Client: Which surface of the target, the galactitol-specific phosphotransferase enzyme IIB component, does this nanobody cover?

Target: MKKVIVACGSGVATSQTVASKVSRLLNERNQSHIKVEVIDLKSLDSHIKDSAAYIAITKVDKQYPIPVINGIAFLTGMGMEQELQKVIDACK

Starting nanobody: QVQLVESGGGLVQPGGSLRLSCAASGFTLSNYVMTWVRQAPGKGPEWIATILSPGANLYADSTKGRFTISRDNAKNTLYLQMTSLKPEDTALYYCARVDLYSNGANAFDYRGPGTQVTVSS

A model of the two together, with the target as the first chain:
Amino acid sequence: MKKVIVACGSGVATSQTVASKVSRLLNERNQSHIKVEVIDLKSLDSHIKDSAAYIAITKVDKQYPIPVINGIAFLTGMGMEQELQKVIDACK
Amino acid sequence: QVQLVESGGGLVQPGGSLRLSCAASGFTLSNYVMTWVRQAPGKGPEWIATILSPGANLYADSTKGRFTISRDNAKNTLYLQMTSLKPEDTALYYCARVDLYSNGANAFDYRGPGTQVTVSS
Repeated sequence: MKKVIVACGSGVATSQTVASKVSRLLNERNQSHIKVEVIDLKSLDSHIKDSAAYIAITKVDKQYPIPVINGIAFLTGMGMEQELQKVIDACK
Repeated sequence: QVQLVESGGGLVQPGGSLRLSCAASGFTLSNYVMTWVRQAPGKGPEWIATILSPGANLYADSTKGRFTISRDNAKNTLYLQMTSLKPEDTALYYCARVDLYSNGANAFDYRGPGTQVTVSS
């Protein structure tokens, strides 16, 4: 099971943009088995147990048992390759 | 035509404060994801802060707790409030507009020329 999640409060378009960019980058790296799912931030805790990583685009104020990935990197392109590698590593 | 023009840089002593402004024209600033980036002499660009929507601000670890990104939609202006400035904060600071539809590493479709911040005794 290789699911990663993107969560955003009221900014659904931004979450979908990040998810689309990550999915495209994963496909380019032959990692299309990794599923990127957009969820509501209110549902985050209920999805953690079956997710390999959390791609954050909001402030993270608590520790999670899965890797937390800087989702802003995929919007800006700055540090994007490093954060993508973290996603891939979390799903191995 | 789209323009971004930064101001508010200058020479400041360590521990000092500055507020940078980024005046936007040719588009409505609140419709876009906006970012501050800095580049020190001889170094690559460094992400500083991003504002996605009201109350959705994210910061680089190197500046967390000292810098605040904000915007004034009525003035179509982005701000970076900097406090407790250190010599390592010396850099050219510029604002940039994120192209949400970019497919590559060049995610900024417009950036300003930047404003110099120099932190020195």

Consultant: It covers a largely hydrophobic patch formed by the target's Ile72, Leu75, Thr76 and Met78, a loop at Ile57 and Thr58, and a polar helical face bearing Thr17, Lys21 and Arg24. Numbering runs sequentially along each chain, with no antibody scheme. Every structure and binding outcome here comes from computation rather than experiment. Each round makes swaps in the parent sequence, meaning the best binder so far.

Client: Leu100 in CDR3 rests on target Thr17, and Ser102 has a backbone hydrogen bond to target Lys21. Is L100Y with S102E tolerated without loss of affinity?

Consultant: No, predicted affinity falls sharply. No reliable bound arrangement emerges, so contacts cannot explain the loss, and neither swap can be blamed alone.

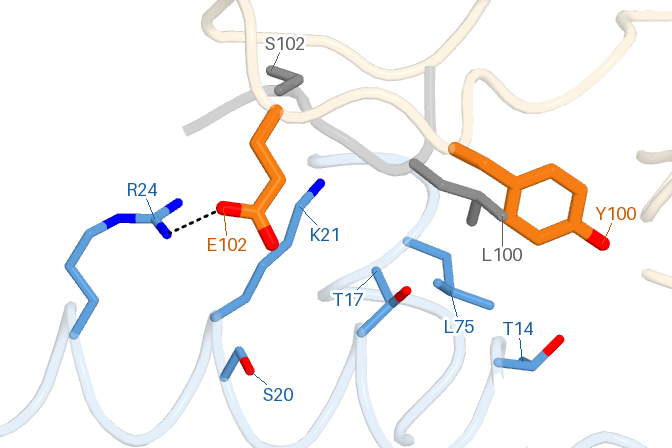
L100Y and S102E near target Thr17, Lys21 and Arg24, with old side chains gray, new ones orange and target residues blue. Each close-up shows one of several predicted models, with close polar atoms joined by dashes; the text goes by what most predictions agree on, which may be fewer bonds.

Client: Ala56 in CDR2 has no stable contact. Could A56E cost the binder some of its grip?

Consultant: No, the modelled grip stays about as before. Glutamate reaches target Thr58 without evident benefit, and the parent sequence stands.

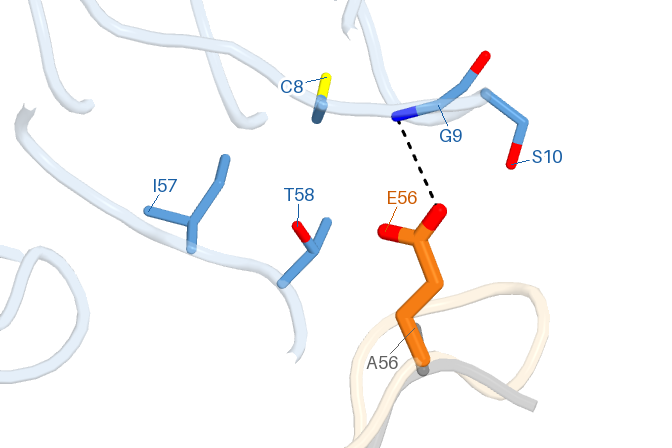
A56E beside target Gly9, Ser10 and Thr58.

Client: Leu58 in CDR2 lies against target Ile57, Thr58 and Ile72, and the binder's Leu100 against target Thr17. What would you anticipate from L58A with L100E?

Consultant: A predicted improvement, so both enter the parent sequence. Ala58 keeps only target Ile72, the Glu100 backbone bonds to target Lys21, and binder Ala107 gains a backbone-to-backbone hydrogen bond with target Thr76. An acid may suit the basic helix, though this round cannot separate the swaps.

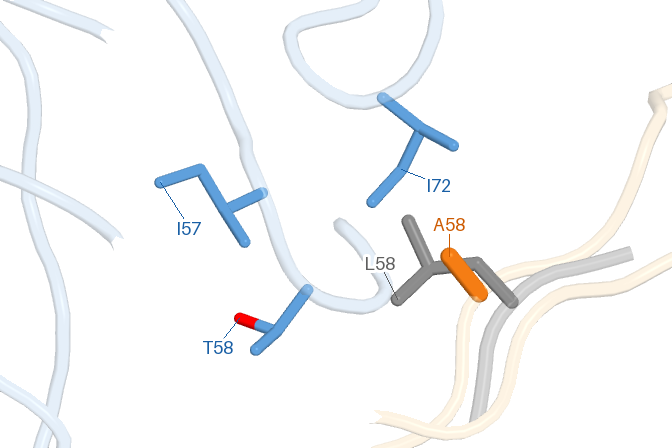
L58A among target Ile57, Thr58 and Ile72.

Client: Asn106 in CDR3 pairs its backbone with that of target Thr76. Tell me whether N106R leaves binding better or worse.

Consultant: Worse, by prediction. Arginine only grazes target Lys21. Binder Glu100 gains a hydrogen bond to target Thr14, but the binder's Glu100, Ser102 and Asn103 lose theirs to target Lys21 and Arg24. Positive charge here may push the loop off that basic face.

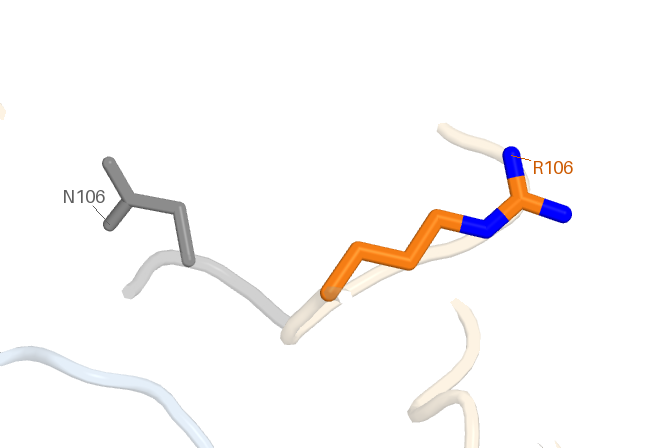
N106R, with the old binder laid onto the new pose and no target residue near enough to draw.

Client: Phe108 in CDR3 sits against target Thr76 and Met78. Would F108Y likely compromise the hold?

Consultant: Yes, the computed hold is far weaker, with no convincing placement on the target. Tyrosine adds only a hydroxyl, which suggests this site lacks either room or a polar partner for it.

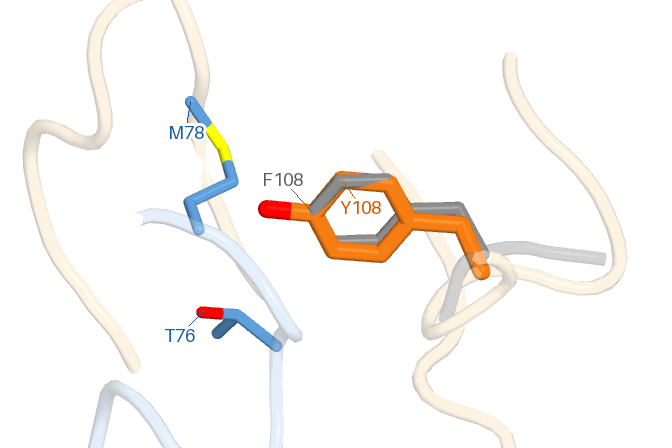
F108Y beside target Thr76 and Met78.

Client: Thr35 in CDR1 just brushes target Thr76, which the binder's Phe108 also touches. Is F108Y tolerated when paired with T35N?

Consultant: No, much of the predicted affinity is lost. The bound position is again uncertain, so a nearby asparagine does not rescue the tyrosine.

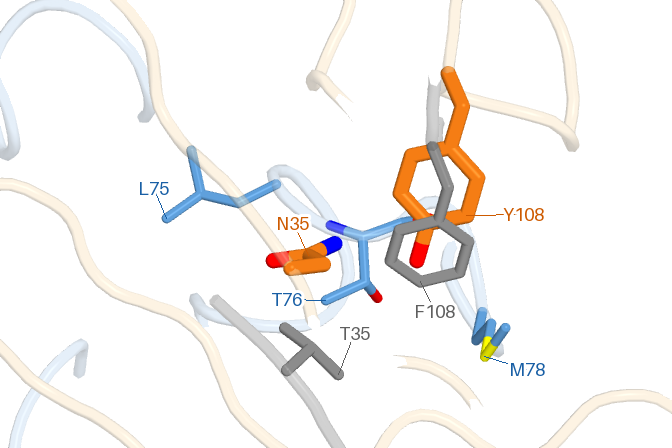
F108Y and T35N near target Leu75, Thr76 and Met78.

Client: Ser53 in CDR2 makes no lasting contact. Could S53P cost some grip?

Consultant: No, the modelled grip tightens, and the swap is kept. Proline makes no lasting contact either, but binder Ala58 now meets target Thr58. Because proline restricts the backbone, it may steady CDR2 in a useful shape.

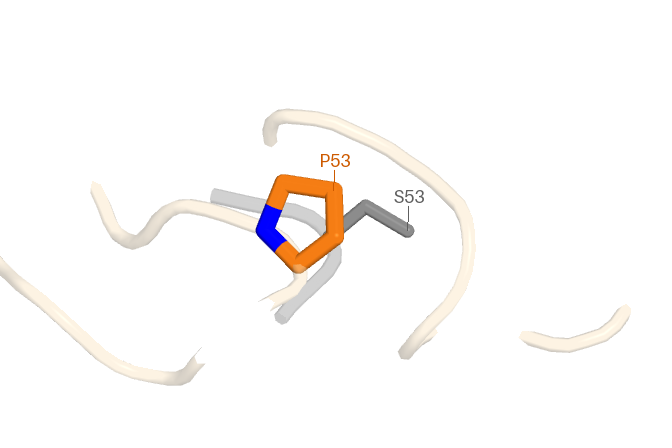
S53P, with no target residue close enough to draw.

Client: Return to the binder's Thr35, skimming target Thr76, and its Phe108, against target Thr76 and Met78. What would you expect from T35N with F108H?

Consultant: A steep predicted decline, with no dependable complex. Histidine is smaller and more polar than phenylalanine. Together with the tyrosine result, that suggests a need for a nonpolar ring, although T35N may contribute.

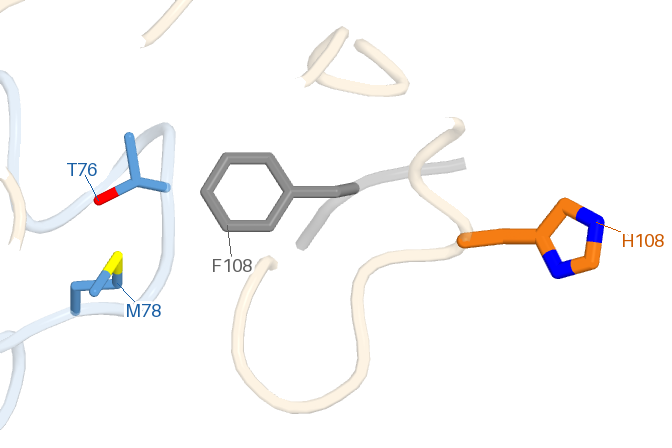
F108H near target Thr76 and Met78, with the variant laid onto the earlier design's pose.

Client: The binder's Glu100 bonds through its backbone to target Lys21. Does going back with E100L leave binding better or worse than the parent sequence?

Consultant: Worse in the prediction, so glutamate stays. Leucine keeps the backbone bond, which points to the side chain as the difference. Attraction between the acid and target Lys21 or Arg24 is plausible, though no salt bridge appears.

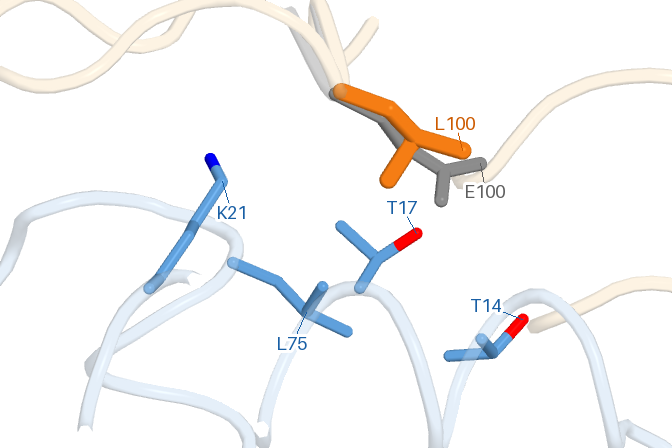
E100L near target Thr14, Thr17, Lys21 and Leu75.

Client: In CDR2, Thr50 contacts target Ile72, while Leu52 now contacts target Thr14 and Ile57. Would T50H with L52N compromise the hold?

Consultant: Yes, the expected hold is far weaker, and the binder finds no trustworthy position. Histidine may crowd the site, and asparagine may remove hydrophobic contact, but their effects cannot be separated.

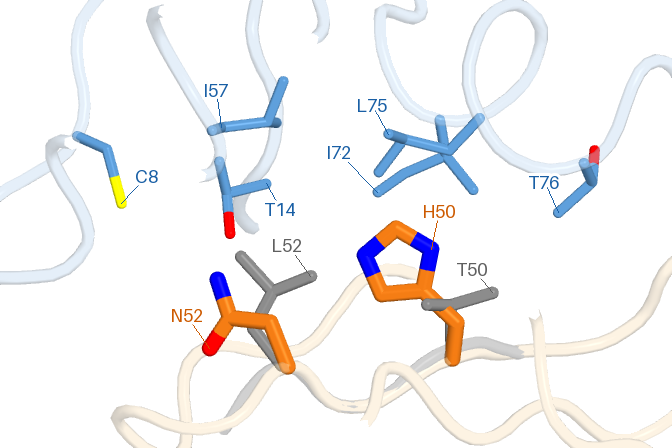
T50H and L52N near target Thr14, Ile57 and Ile72, with the variant laid onto the earlier design's pose.

Client: The binder's Leu52 leans on target Thr14 and Ile57, and its Asn106 shares a backbone bond with target Thr76. Is L52I with N106D tolerated?

Consultant: Yes, with predicted affinity about unchanged, and neither is carried forward. Isoleucine, similarly hydrophobic, keeps both of leucine's partners. Asp106 only skims target Thr76, so that backbone bond seems dispensable in this setting.

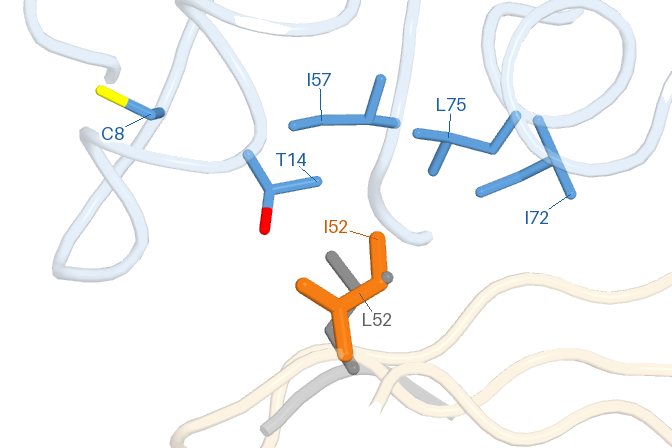
L52I among target Thr14, Ile57 and Ile72.

Client: Binder Ala56 now touches target Thr58, and Asn106 still has its backbone bond to target Thr76. Could A56E with N106Y cost some grip?

Consultant: No, the computed grip tightens, and both join the parent sequence. Glu56 keeps target Thr58 and hydrogen-bonds to the backbone of target Gly9. Tyr106 retains the backbone bond and lies against target Met78, which framework Pro45 lets go. Binder Asn103 also gains a bond to target Lys21. Aromatic rings suit methionine, and A56E was neutral earlier, but the parent sequence has since changed, so tyrosine cannot take sole credit.

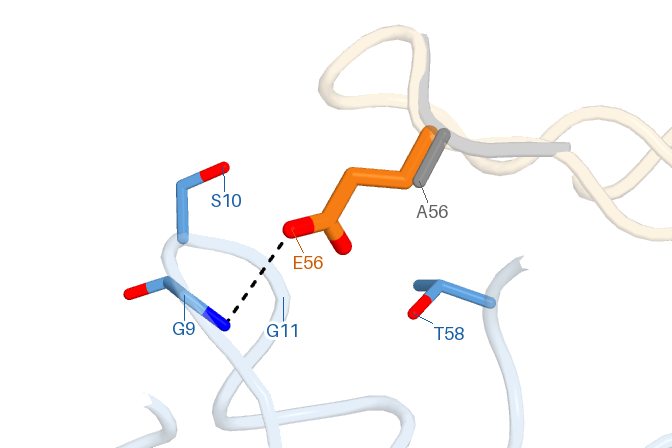
A56E alongside target Gly9, Ser10, Gly11 and Thr58.

Client: In CDR2, Pro54 rests on target Ser10, and Ala58 on target Thr58 and Ile72. What do you anticipate from P54D with A58S?

Consultant: Essentially no change in predicted binding, so the parent sequence stands. Asp54 hydrogen-bonds to the target's Ser10 and Gly11 backbone, while Ser58 keeps alanine's contacts. The new bonds may only repay the cost of stripping water from polar groups.

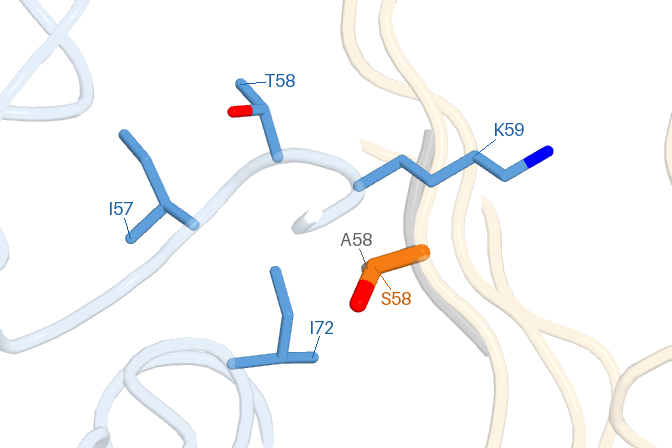
A58S near target Ile57, Thr58, Lys59 and Ile72.

Client: Binder Glu56 bonds to target Gly9 and touches target Thr58. Tell me whether E56L binds better or worse.

Consultant: Worse, as modelled. Leucine still touches target Thr58, but its side chain cannot accept a hydrogen bond. That suggests the link to target Gly9 matters in this parent sequence.

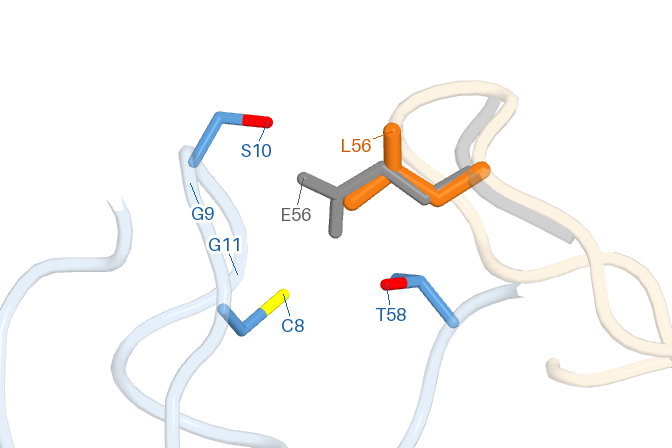
E56L beside target Gly9, Ser10 and Thr58.

Client: Ala107 in CDR3 nestles against target Thr76, backbone bonded to backbone. Would A107Y compromise the hold?

Consultant: Yes, the predicted hold weakens. Tyrosine spreads over target Thr76, Gly77 and Met80, and binder Pro45 regains target Met78. However, binder positions 106 and 107 lose their backbone bonds, Tyr106 leaves target Met78, and Asn103 loses target Lys21. The bulk probably lifts the loop out of its close fit.

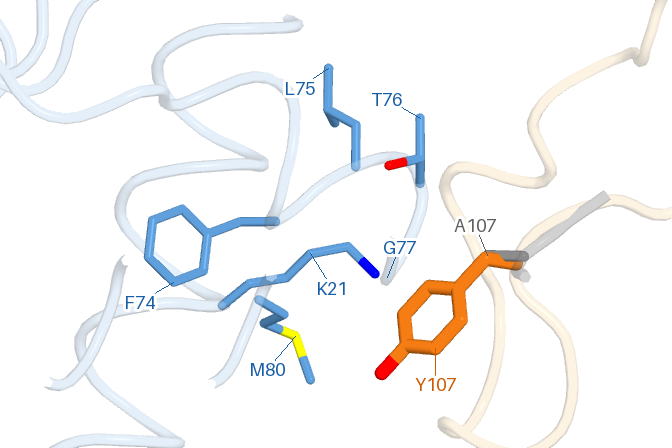
A107Y near target Thr76, Gly77 and Met80.

Client: Val33 in CDR1 lightly touches target Thr14 and Leu75, and the Ser102 backbone bonds to target Lys21. Is V33M with S102R tolerated?

Consultant: No, computed affinity drops greatly. Met33 contacts target Leu75 while binder Val98 loses it, and Pro45 returns to target Met78. Arg102 merely brushes target Lys21, whose bond with binder Asn103 also goes. Crowding by methionine or charge repulsion from arginine could be responsible.

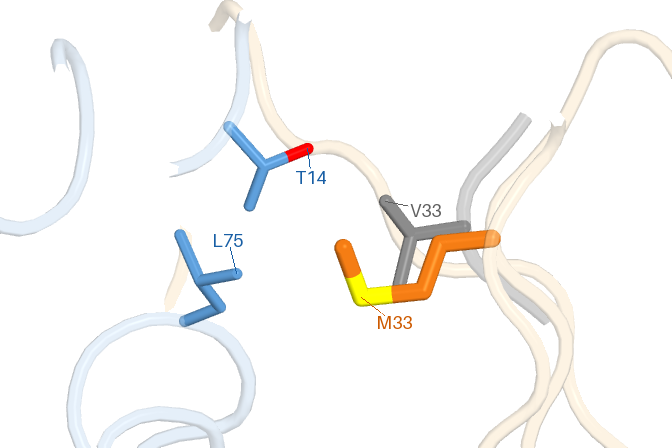
V33M beside target Thr14 and Leu75.

Client: Asn57 in CDR2 pairs backbones with target Lys59, and Glu100 has its backbone bond to target Lys21. Could N57Q with E100N cost some grip?

Consultant: Yes, the modelled grip loosens severely. Gln57 only grazes target Thr58, and Asn100 has no stable partner. The binder's Ala58, Asn103 and Tyr106 lose links to target Thr58, Lys21 and Thr76 respectively, although Pro45 regains target Met78. Removing the acid may hurt, as with E100L, but N57Q could share the blame.

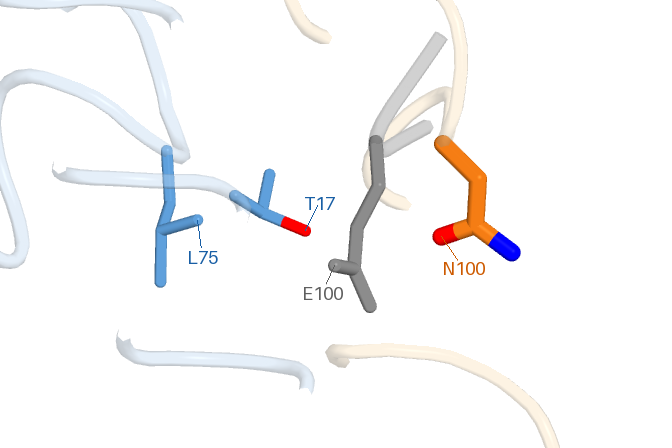
E100N near target Thr17 and Leu75.

Client: In CDR3, Val98 presses on target Leu75, and Gly104 skims target Thr76 and Gly77. What would you anticipate from V98S with G104Y?

Consultant: A large decline in predicted binding. Ser98 hydrogen-bonds to the backbone of target Leu75, and Tyr104 finds no steady partner. Binder Pro45 and Glu56 pick up target Met78 and Ser10, but CDR2 loses contacts along target Ile57 to Lys59. Losing either valine's hydrophobic contact or glycine's flexibility may shift the whole binder.

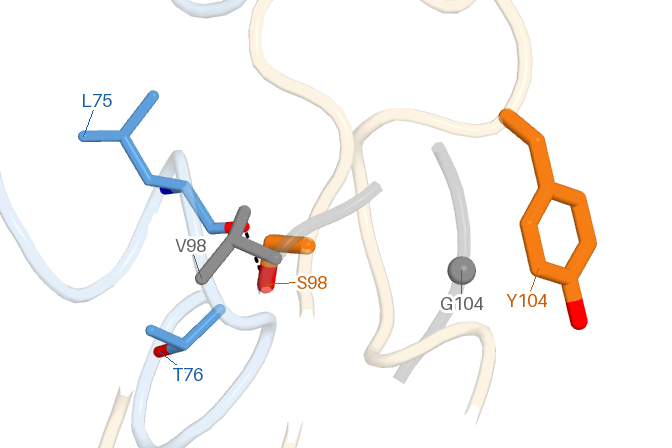
V98S and G104Y near target Leu75 and Thr76.

Client: Tyr101 in CDR3 scarcely reaches target Lys21. Does Y101R leave binding better or worse?

Consultant: Better, by prediction, and the swap is kept. Arginine is just as marginal against target Lys21, so the contacts do not explain the gain.

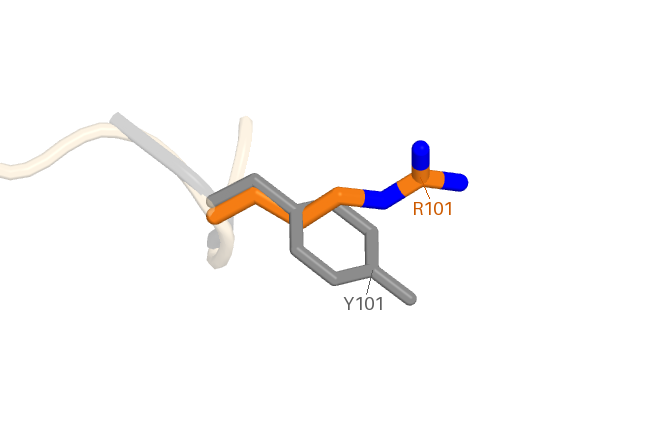
Y101R, with no target residue near enough to show.

Client: Which design ranks highest overall?

Consultant: The one carrying S53P, A56E, L58A, L100E, Y101R and N106Y. It is predicted to bind far better than the start, with a confidently modelled interface.

Its sequence: QVQLVESGGGLVQPGGSLRLSCAASGFTLSNYVMTWVRQAPGKGPEWIATILPPGENAYADSTKGRFTISRDNAKNTLYLQMTSLKPEDTALYYCARVDERSNGAYAFDYRGPGTQVTVSS

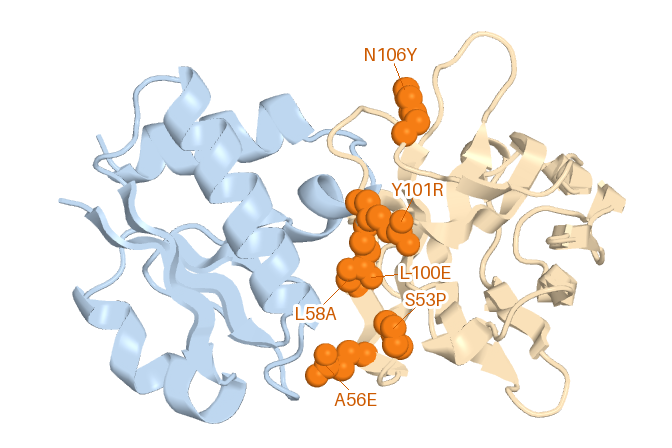
The whole final complex, with the target pale blue, the binder pale orange and side chains that differ from the start as orange spheres.

Client: What does this target want from a binder?

Consultant: The predictions favor a mostly nonpolar center. The binder's Val37, Trp47, Thr50, Val98, Tyr106 and Phe108 cover the target's Ile72, Leu75, Thr76 and Met78, while a small Ala107 lets CDR3 bond to the backbone of target Thr76.

In CDR2, they favor leucine or isoleucine at 52, proline at 53, glutamate at 56 reaching target Gly9, Asn57 pairing with target Lys59, and a small residue at 58. Facing target Lys21 and Arg24, they favor an acid at binder position 100, with Ser102 and Asn103 supplying hydrogen bonds. Arginine is favored at 101 for unclear reasons.

They disfavor a more polar ring at binder position 108, bulk at 107, arginine at 106 and leucine at 56 or 100. Charged residues at 102 and polar replacements at 50, 52 or 98 also look risky, though that evidence comes only from paired swaps.